Client: A tryptophan near the end of the chain marks this site on a BTB/POZ domain-containing protein from Streptomyces. The target is: MAHETDIDAVLRAADRAQGPDHLEFPHGFDHRRALARVQALVERLQKGFGCRCVVDTGVQDASFHADIAVPAETTGAGERITVRLSNFGDFAVIASENPGCYLDLDEAEAEGALTPADRCTAEAAVASLGYVLIPEPALRRPYDGVTLLGEHSSPYGEATWWIRFFDYL

The starting minibinder is: GMSLKEIVKMFRFSLGQLNYDFQRPFAIAKKSGDPEVFREVLEEYKEIFLEILEYYEEKLEEAQ

In silico complex, binder last:
């Protein structure tokens, strides 16, 4: 499917290393620009949901820089919505409750954890600022990119693209 | 063998992956309202967590 190819291509493009510190930030990461975009996204989410978001931009030692939560009491389904913003590729994840709680937004919708209207509102806000929304199933795939994450076997299995772009280091 | 820096990094990655993978099982258990479902998820988590600990304790012993 062309859509699936597009996601794989953007993940691999963002993964290319240009320096020794590429695990946390891409080369030339613009912290001021990233913070300004987070603030703009928070404003759009607050307007779209009629709420005050819970915002965490104090993330350190991670491949992402922000978590934004729409409080559960303001969502149609009664579950909070989390948006996580990667340091790479302008990538974003939208999740019901927390990333990982559902296989994807389709499951969250099917389970009644996310209304179609709220999904549309969150996706529109994210898209309006030029973020690239990454579906969680793509992040669960084994990491097979060009970055050296580790050379040793782990008793728990292989790292995934989630660790590469959306987790603490 | 692994350096201490590598051991700490790989340990944190193992825990990160474990915690991400268990978000859904724990969410399902919470919604079930059944303590036995939650107990089963906890037992699986515990087994894997202990394997991770044993693996990295062994790597520390090897890093002389």
């Amino acid at each position: 499917m062309a859509h699936e190819t597009d996601i794989d291509a953007v993940l691999r493009a963002a993964d290319r290393a240009q320096g020794p510190d590429h695990l946390e930030f891409p080369h030339g990461f613009d912290h001021r620009r990233a913070l300004a975009r987070v603030q703009a996204l928070v404003e759009r989410l607050q307007k779209g949901f009629g709420c005050r978001c819970v915002v965490d931009t104090g993330v350190q030692d991670a491949s992402f820089h922000a978590d934004i939560a729409v409080p559960a009491e303001t969502t149609g389904a009664g579950e909070r919505i989390t948006v996580r913003l990667s340091n790479f590729g302008d990538f974003a994840v939208i999740a019901s409750e927390n990333p990982g709680c559902y296989l994807d937004l389709d499951e969250a919708e099917a389970e009644g954890a996310l209304t179609p209207a709220d999904r549309c509102t969150a996706e529109a806000a994210v898209a309006s600022l030029g973020y690239v929304l990454i579906p969680e199933p793509a992040l669960r795939r084994p990491y097979d990119g060009v970055t050296l994450l580790g050379e040793h076997s782990s008793p728990y299995g292989e790292a995934t693209w989630w660790i590469r772009f959306f987790d603490y280091l | 063998g692994m350096s201490l820096k590598e051991i700490v990094k790989m340990f944190r990655f193992s825990l990160g992956q474990l915690n991400y993978d268990f978000q859904r099982p724990f969410a399902i258990a919470k919604k079930s309202g059944d303590p036995e479902v939650f107990r089963e998820v906890l037992e699986e988590y515990k087994e894997i967590f202990l394997e991770i600990l044993e693996y990295y304790e062994e790597k520390l012993e090897e890093a002389q």

How should I read the comparisons?

Consultant: Every structure and every change in binding here is predicted, and none is measured. Each step mutates the current lead, the best binder so far, and is compared with it. Residues numbered above 64 belong to the target, and lower ones are the binder's unless I say otherwise.

Client: What does K9L do in the first helix?

Consultant: It is computed to be favorable and becomes the current lead. Lys9 only grazes the target's Leu23 and Leu148, and leucine does likewise while also brushing Leu169. A nonpolar side chain plausibly suits these leucines better than a charged one, though the contacts are light.

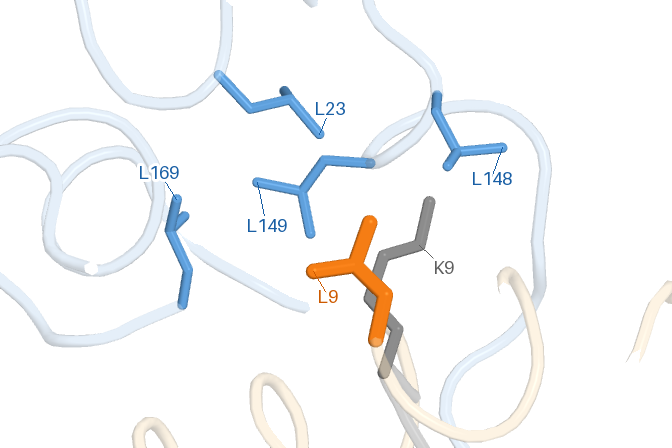
K9L beside target Leu23, Leu148 and Leu169, with the old side chain gray, the new one orange and target residues blue. Throughout, dashed lines are the polar contacts of just the one model drawn; the description keeps to bonds found in a majority of the models.

Client: And Q17H, further along that helix?

Consultant: It scores far below the current lead. Gln17 hydrogen bonds to both the side chain and backbone of Thr160. Histidine still lies against Thr160 and Ile163, but trades those bonds for one to the Glu158 backbone. The ring apparently cannot reproduce the amide's geometry.

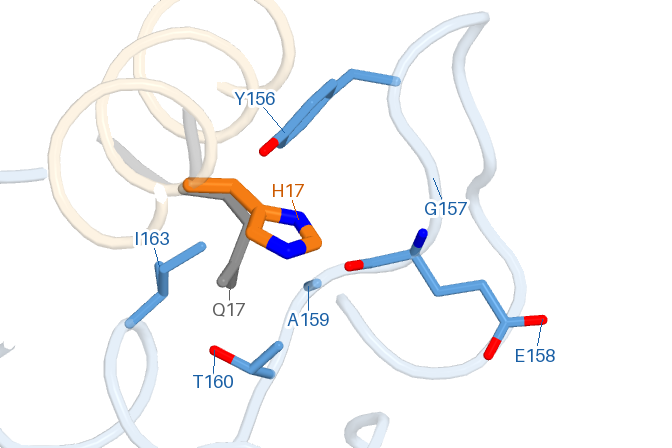
Q17H with target Tyr156, Glu158, Thr160 and Ile163.

Client: How does M10V/A27V/K31G fare?

Consultant: It comes out behind in the prediction. Val10 keeps methionine's contact with His152 but loses Leu149, and Val27 meets Cys101 as alanine does. Gly31 gives up lysine's salt bridge to Glu79 and hydrogen bond to Tyr102. With three mutations together, none can be singled out.

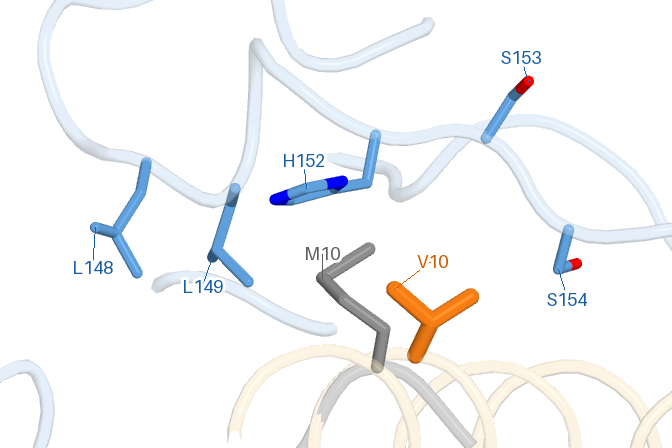
M10V with target Leu148, Leu149 and His152.

Client: What about R12K?

Consultant: It is predicted to be neutral, so Arg12 stays. Lysine still rests against Leu169 but drops arginine's hydrogen bond to its backbone, suggesting that this bond adds little.

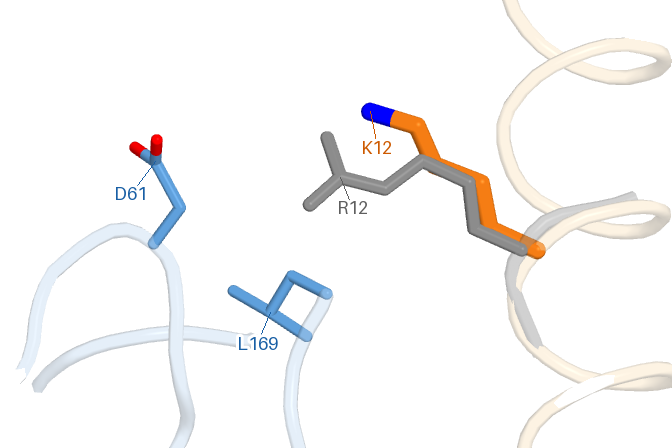
R12K with target Asp61 and Leu169.

Client: And I48E, in the second helix?

Consultant: It scores level with the current lead and is not kept. Both side chains lie against Tyr156, so glutamate's methylene groups may supply enough nonpolar surface.

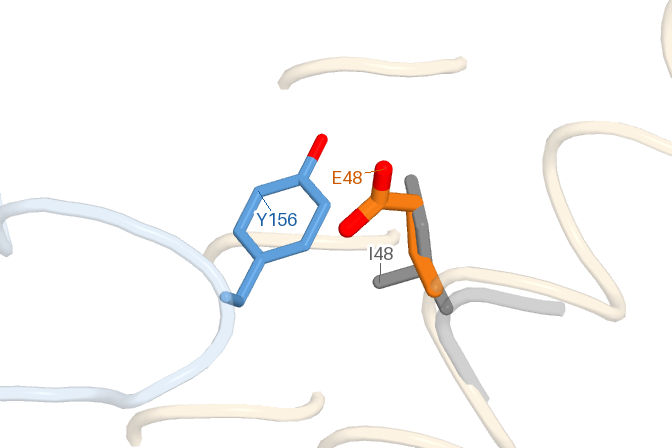
I48E with target Tyr156.

Client: Back in the first helix, what does F13R do?

Consultant: It is predicted to be strongly deleterious. Phe13 sits among the target's Leu23, Leu149, Ile163 and Leu169. Arginine keeps Leu149 and Ile163 and bonds to the Leu149 backbone, but loses the others, while Gln17 loses its bond to the Thr160 backbone. Placing a charge in this hydrophobic patch is probably costly.

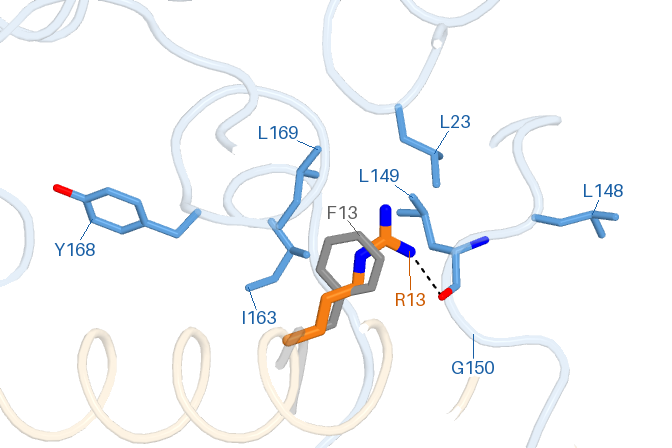
F13R with target Leu23, Leu149, Ile163 and Leu169.

Client: What happens with M10F?

Consultant: It comes out ahead in the prediction and joins K9L in the current lead. Methionine touches Leu149 and His152, whereas phenylalanine spans Leu148, Glu151 and His152. Ser14 also gains a hydrogen bond to His152. The broad ring seems to fit this stretch of the target better.

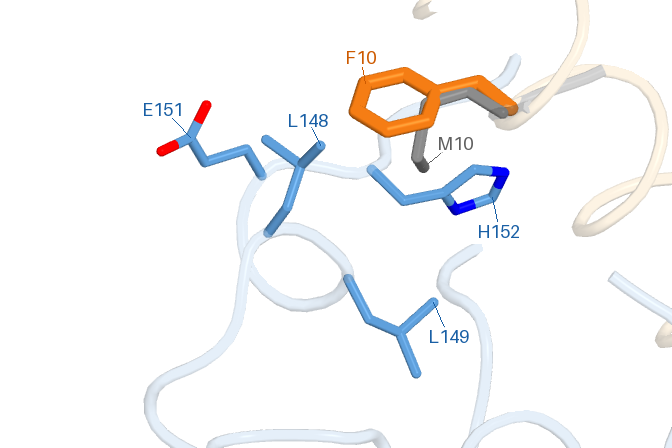
M10F with target Leu148, Leu149, Glu151 and His152.

Client: And F10N at the same position?

Consultant: That is computed to be highly unfavorable. Asparagine only skims Leu149, Gly150 and Glu151, and both the ring's packing and the Ser14 bond disappear. A small polar group probably cannot cover this surface.

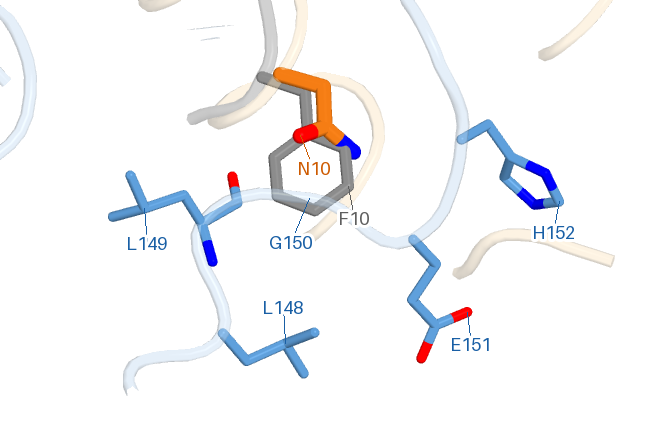
F10N with target Leu148, Gly150, Glu151 and His152.

Client: How about A27F, toward the end of that helix?

Consultant: The prediction is about even, so Ala27 remains. Phenylalanine extends alanine's Cys101 contact to Glu97 and Tyr102, while Gln23 loses Cys101. The wider contact brings no clear computed gain.

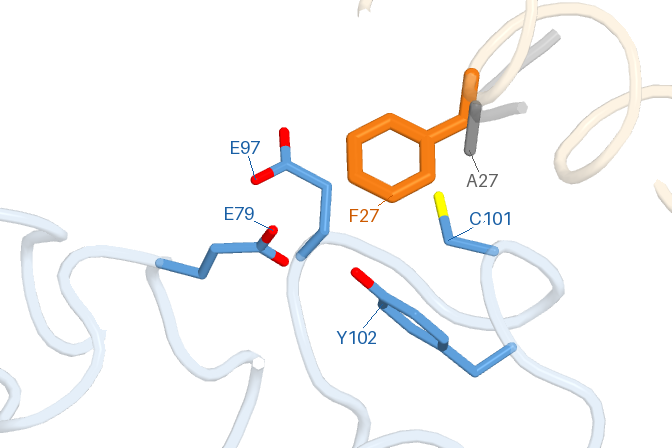
A27F with target Glu97, Cys101 and Tyr102.

Client: What does Y55F do in the second helix?

Consultant: It is predicted to be neutral, and Tyr55 stays. Phenylalanine retains Pro155 but loses the hydrogen bond to the Ser153 backbone and the packing against Ser153 and Ser154. The hydroxyl looks dispensable, perhaps because water can satisfy that backbone equally well.

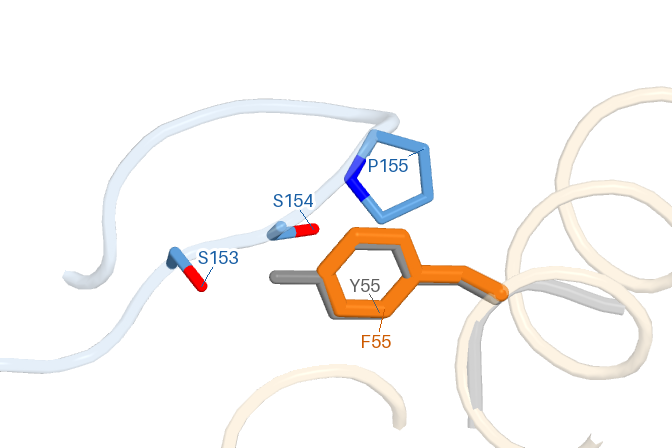
Y55F with target Ser153, Ser154 and Pro155.

Client: And R24M, in the first helix?

Consultant: It scores about the same and is set aside. Methionine preserves the backbone bond to Gly100 and the packing along Cys101, Tyr102 and Leu103, losing only the salt bridge to Glu107. Arginine's charge therefore seems to contribute little.

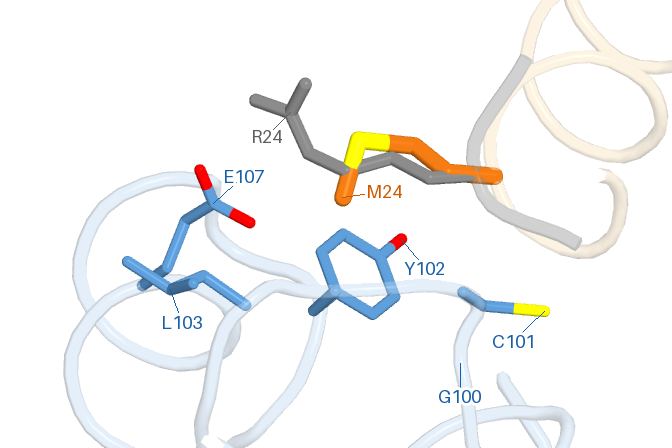
R24M with target Gly100, Cys101, Tyr102, Leu103 and Glu107.

Client: What about F13A/G16L/A27F?

Consultant: It scores above the current lead, and all three mutations carry forward. Ala13 only brushes the patch that phenylalanine occupies. Leu16, replacing a glycine that hardly reaches the target, settles against Ile163, Asp167, Tyr168 and Leu169. Phe27 again adds Glu97 and Tyr102, and Leu9 now sits firmly against the target's Leu23 and Leu148. Redistributing bulk may seat the helix better, but no single mutation can take the credit.

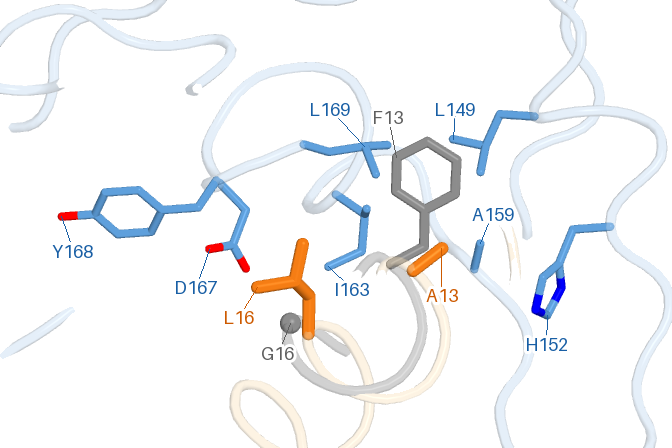
F13A/G16L with target Leu149, Ile163, Asp167, Tyr168 and Leu169.

Client: How does A13M/L16V/E51T compare?

Consultant: It is computed to be unfavorable. Met13 makes firmer contact than alanine with His152, Ala159 and Ile163, and Thr51 in the second helix reaches Pro155, where glutamate has no stable partner. However, both position 16 and Leu9 lose Leu169. Those losses may outweigh the gains, though the mutations cannot be separated.

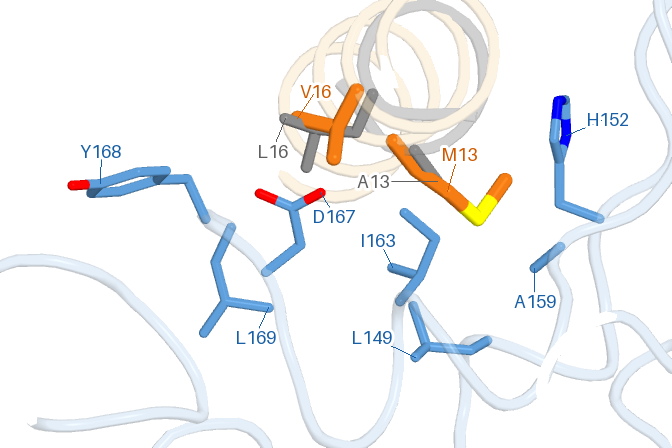
A13M/L16V with target His152, Ala159, Ile163 and Leu169.

Client: And L16S?

Consultant: It comes out level in the prediction, so Leu16 stays. Serine keeps Asp167 and replaces leucine's other packing with a hydrogen bond to the Tyr168 backbone. That bond may compensate, and the result cautions against crediting the earlier gain to leucine's bulk alone.

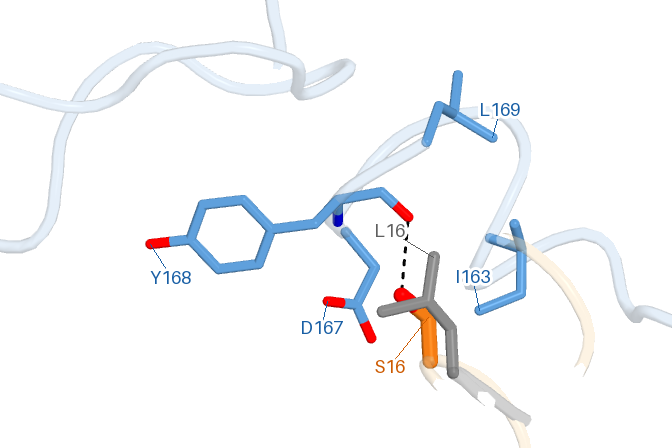
L16S with target Ile163, Asp167, Tyr168 and Leu169.

Client: What does F10Y do?

Consultant: It is predicted to be neutral, and Phe10 is retained. Tyrosine covers the same Leu148, Glu151 and His152 and adds a hydrogen bond to the Leu148 backbone. The shared ring appears to be what counts.

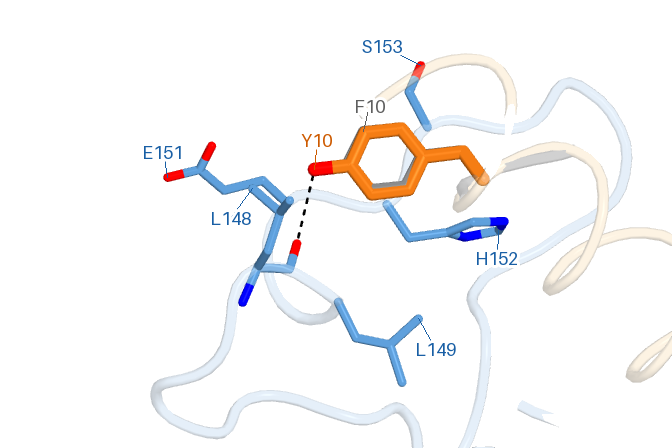
F10Y with target Leu148, Glu151 and His152.

Client: What happens with L9F/R12K/Y20E?

Consultant: It comes out far behind in the prediction. Phe9 exchanges Leu169 for Leu149. Lys12 loses arginine's bonds to the backbones of the target's Asp61 and Tyr168 and scarcely reaches Leu169. Tyr20 lies against Pro99, Gly100, Arg140 and Trp162 and hydrogen bonds to Glu136. Glutamate keeps Trp162 and gains a salt bridge to Arg140 and a bond to Thr160, but loses the rest and sits near the negative Asp167. Repulsion and lost packing are plausible causes, although any of the mutations could contribute.

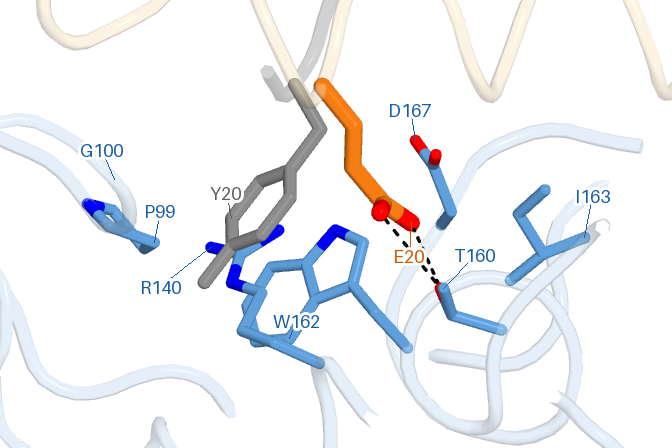
Y20E with target Pro99, Arg140, Thr160, Trp162 and Asp167.

Client: And Y20T?

Consultant: It scores below the current lead. Threonine touches Trp162 and hydrogen bonds to Asp167, but no longer reaches Pro99, Gly100, Arg140 or Glu136. This lone mutation suggests that tyrosine's reach matters, without separating the ring's role from the hydroxyl's.

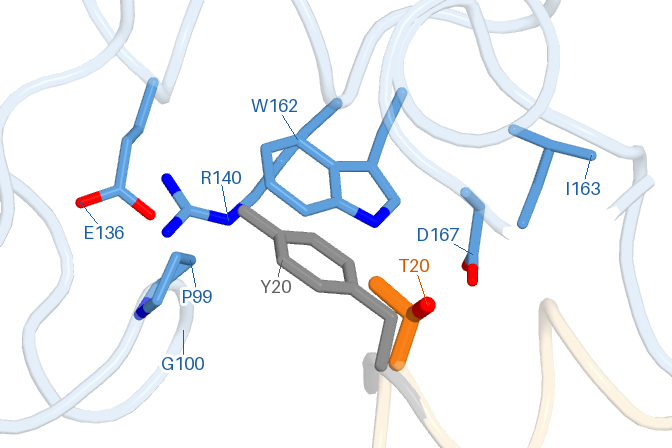
Y20T with target Pro99, Glu136, Arg140, Trp162 and Asp167.

Client: Which design is best overall?

Consultant: The one carrying K9L/M10F/F13A/G16L/A27F, which scores far above the start and has a confidently predicted interface. Its sequence is: GMSLKEIVLFFRASLLQLNYDFQRPFFIAKKSGDPEVFREVLEEYKEIFLEILEYYEEKLEEAQ

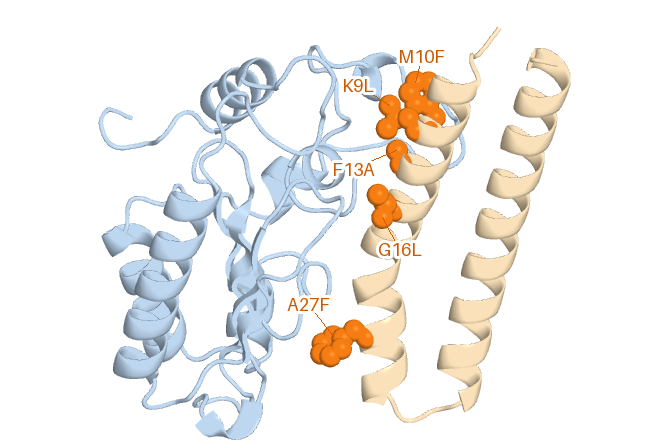
The final complex, with the target pale blue, the binder pale orange and the side chains that differ from the start as orange spheres.

Client: So what does this target want from a binder?

Consultant: The predictions favor an interface carried mainly by the first helix. It has an aromatic ring at position 10 against Leu148, Glu151 and His152, glutamine at 17 to hydrogen bond with Thr160, and tyrosine at 20 to lie against Trp162 and reach Glu136. They also prefer leucine to lysine at 9, and favor Ala13, Leu16 and Phe27 as a set.

There is more freedom elsewhere: lysine at 12, serine at 16, methionine at 24, glutamate at 48 and phenylalanine at 55 are each computed to be neutral alone. The predictions argue against arginine in the hydrophobic patch at 13, histidine at 17, and small polar replacements for the rings at 10 and 20. Less certainly, they also disfavor a negative charge at 20, beside Asp167.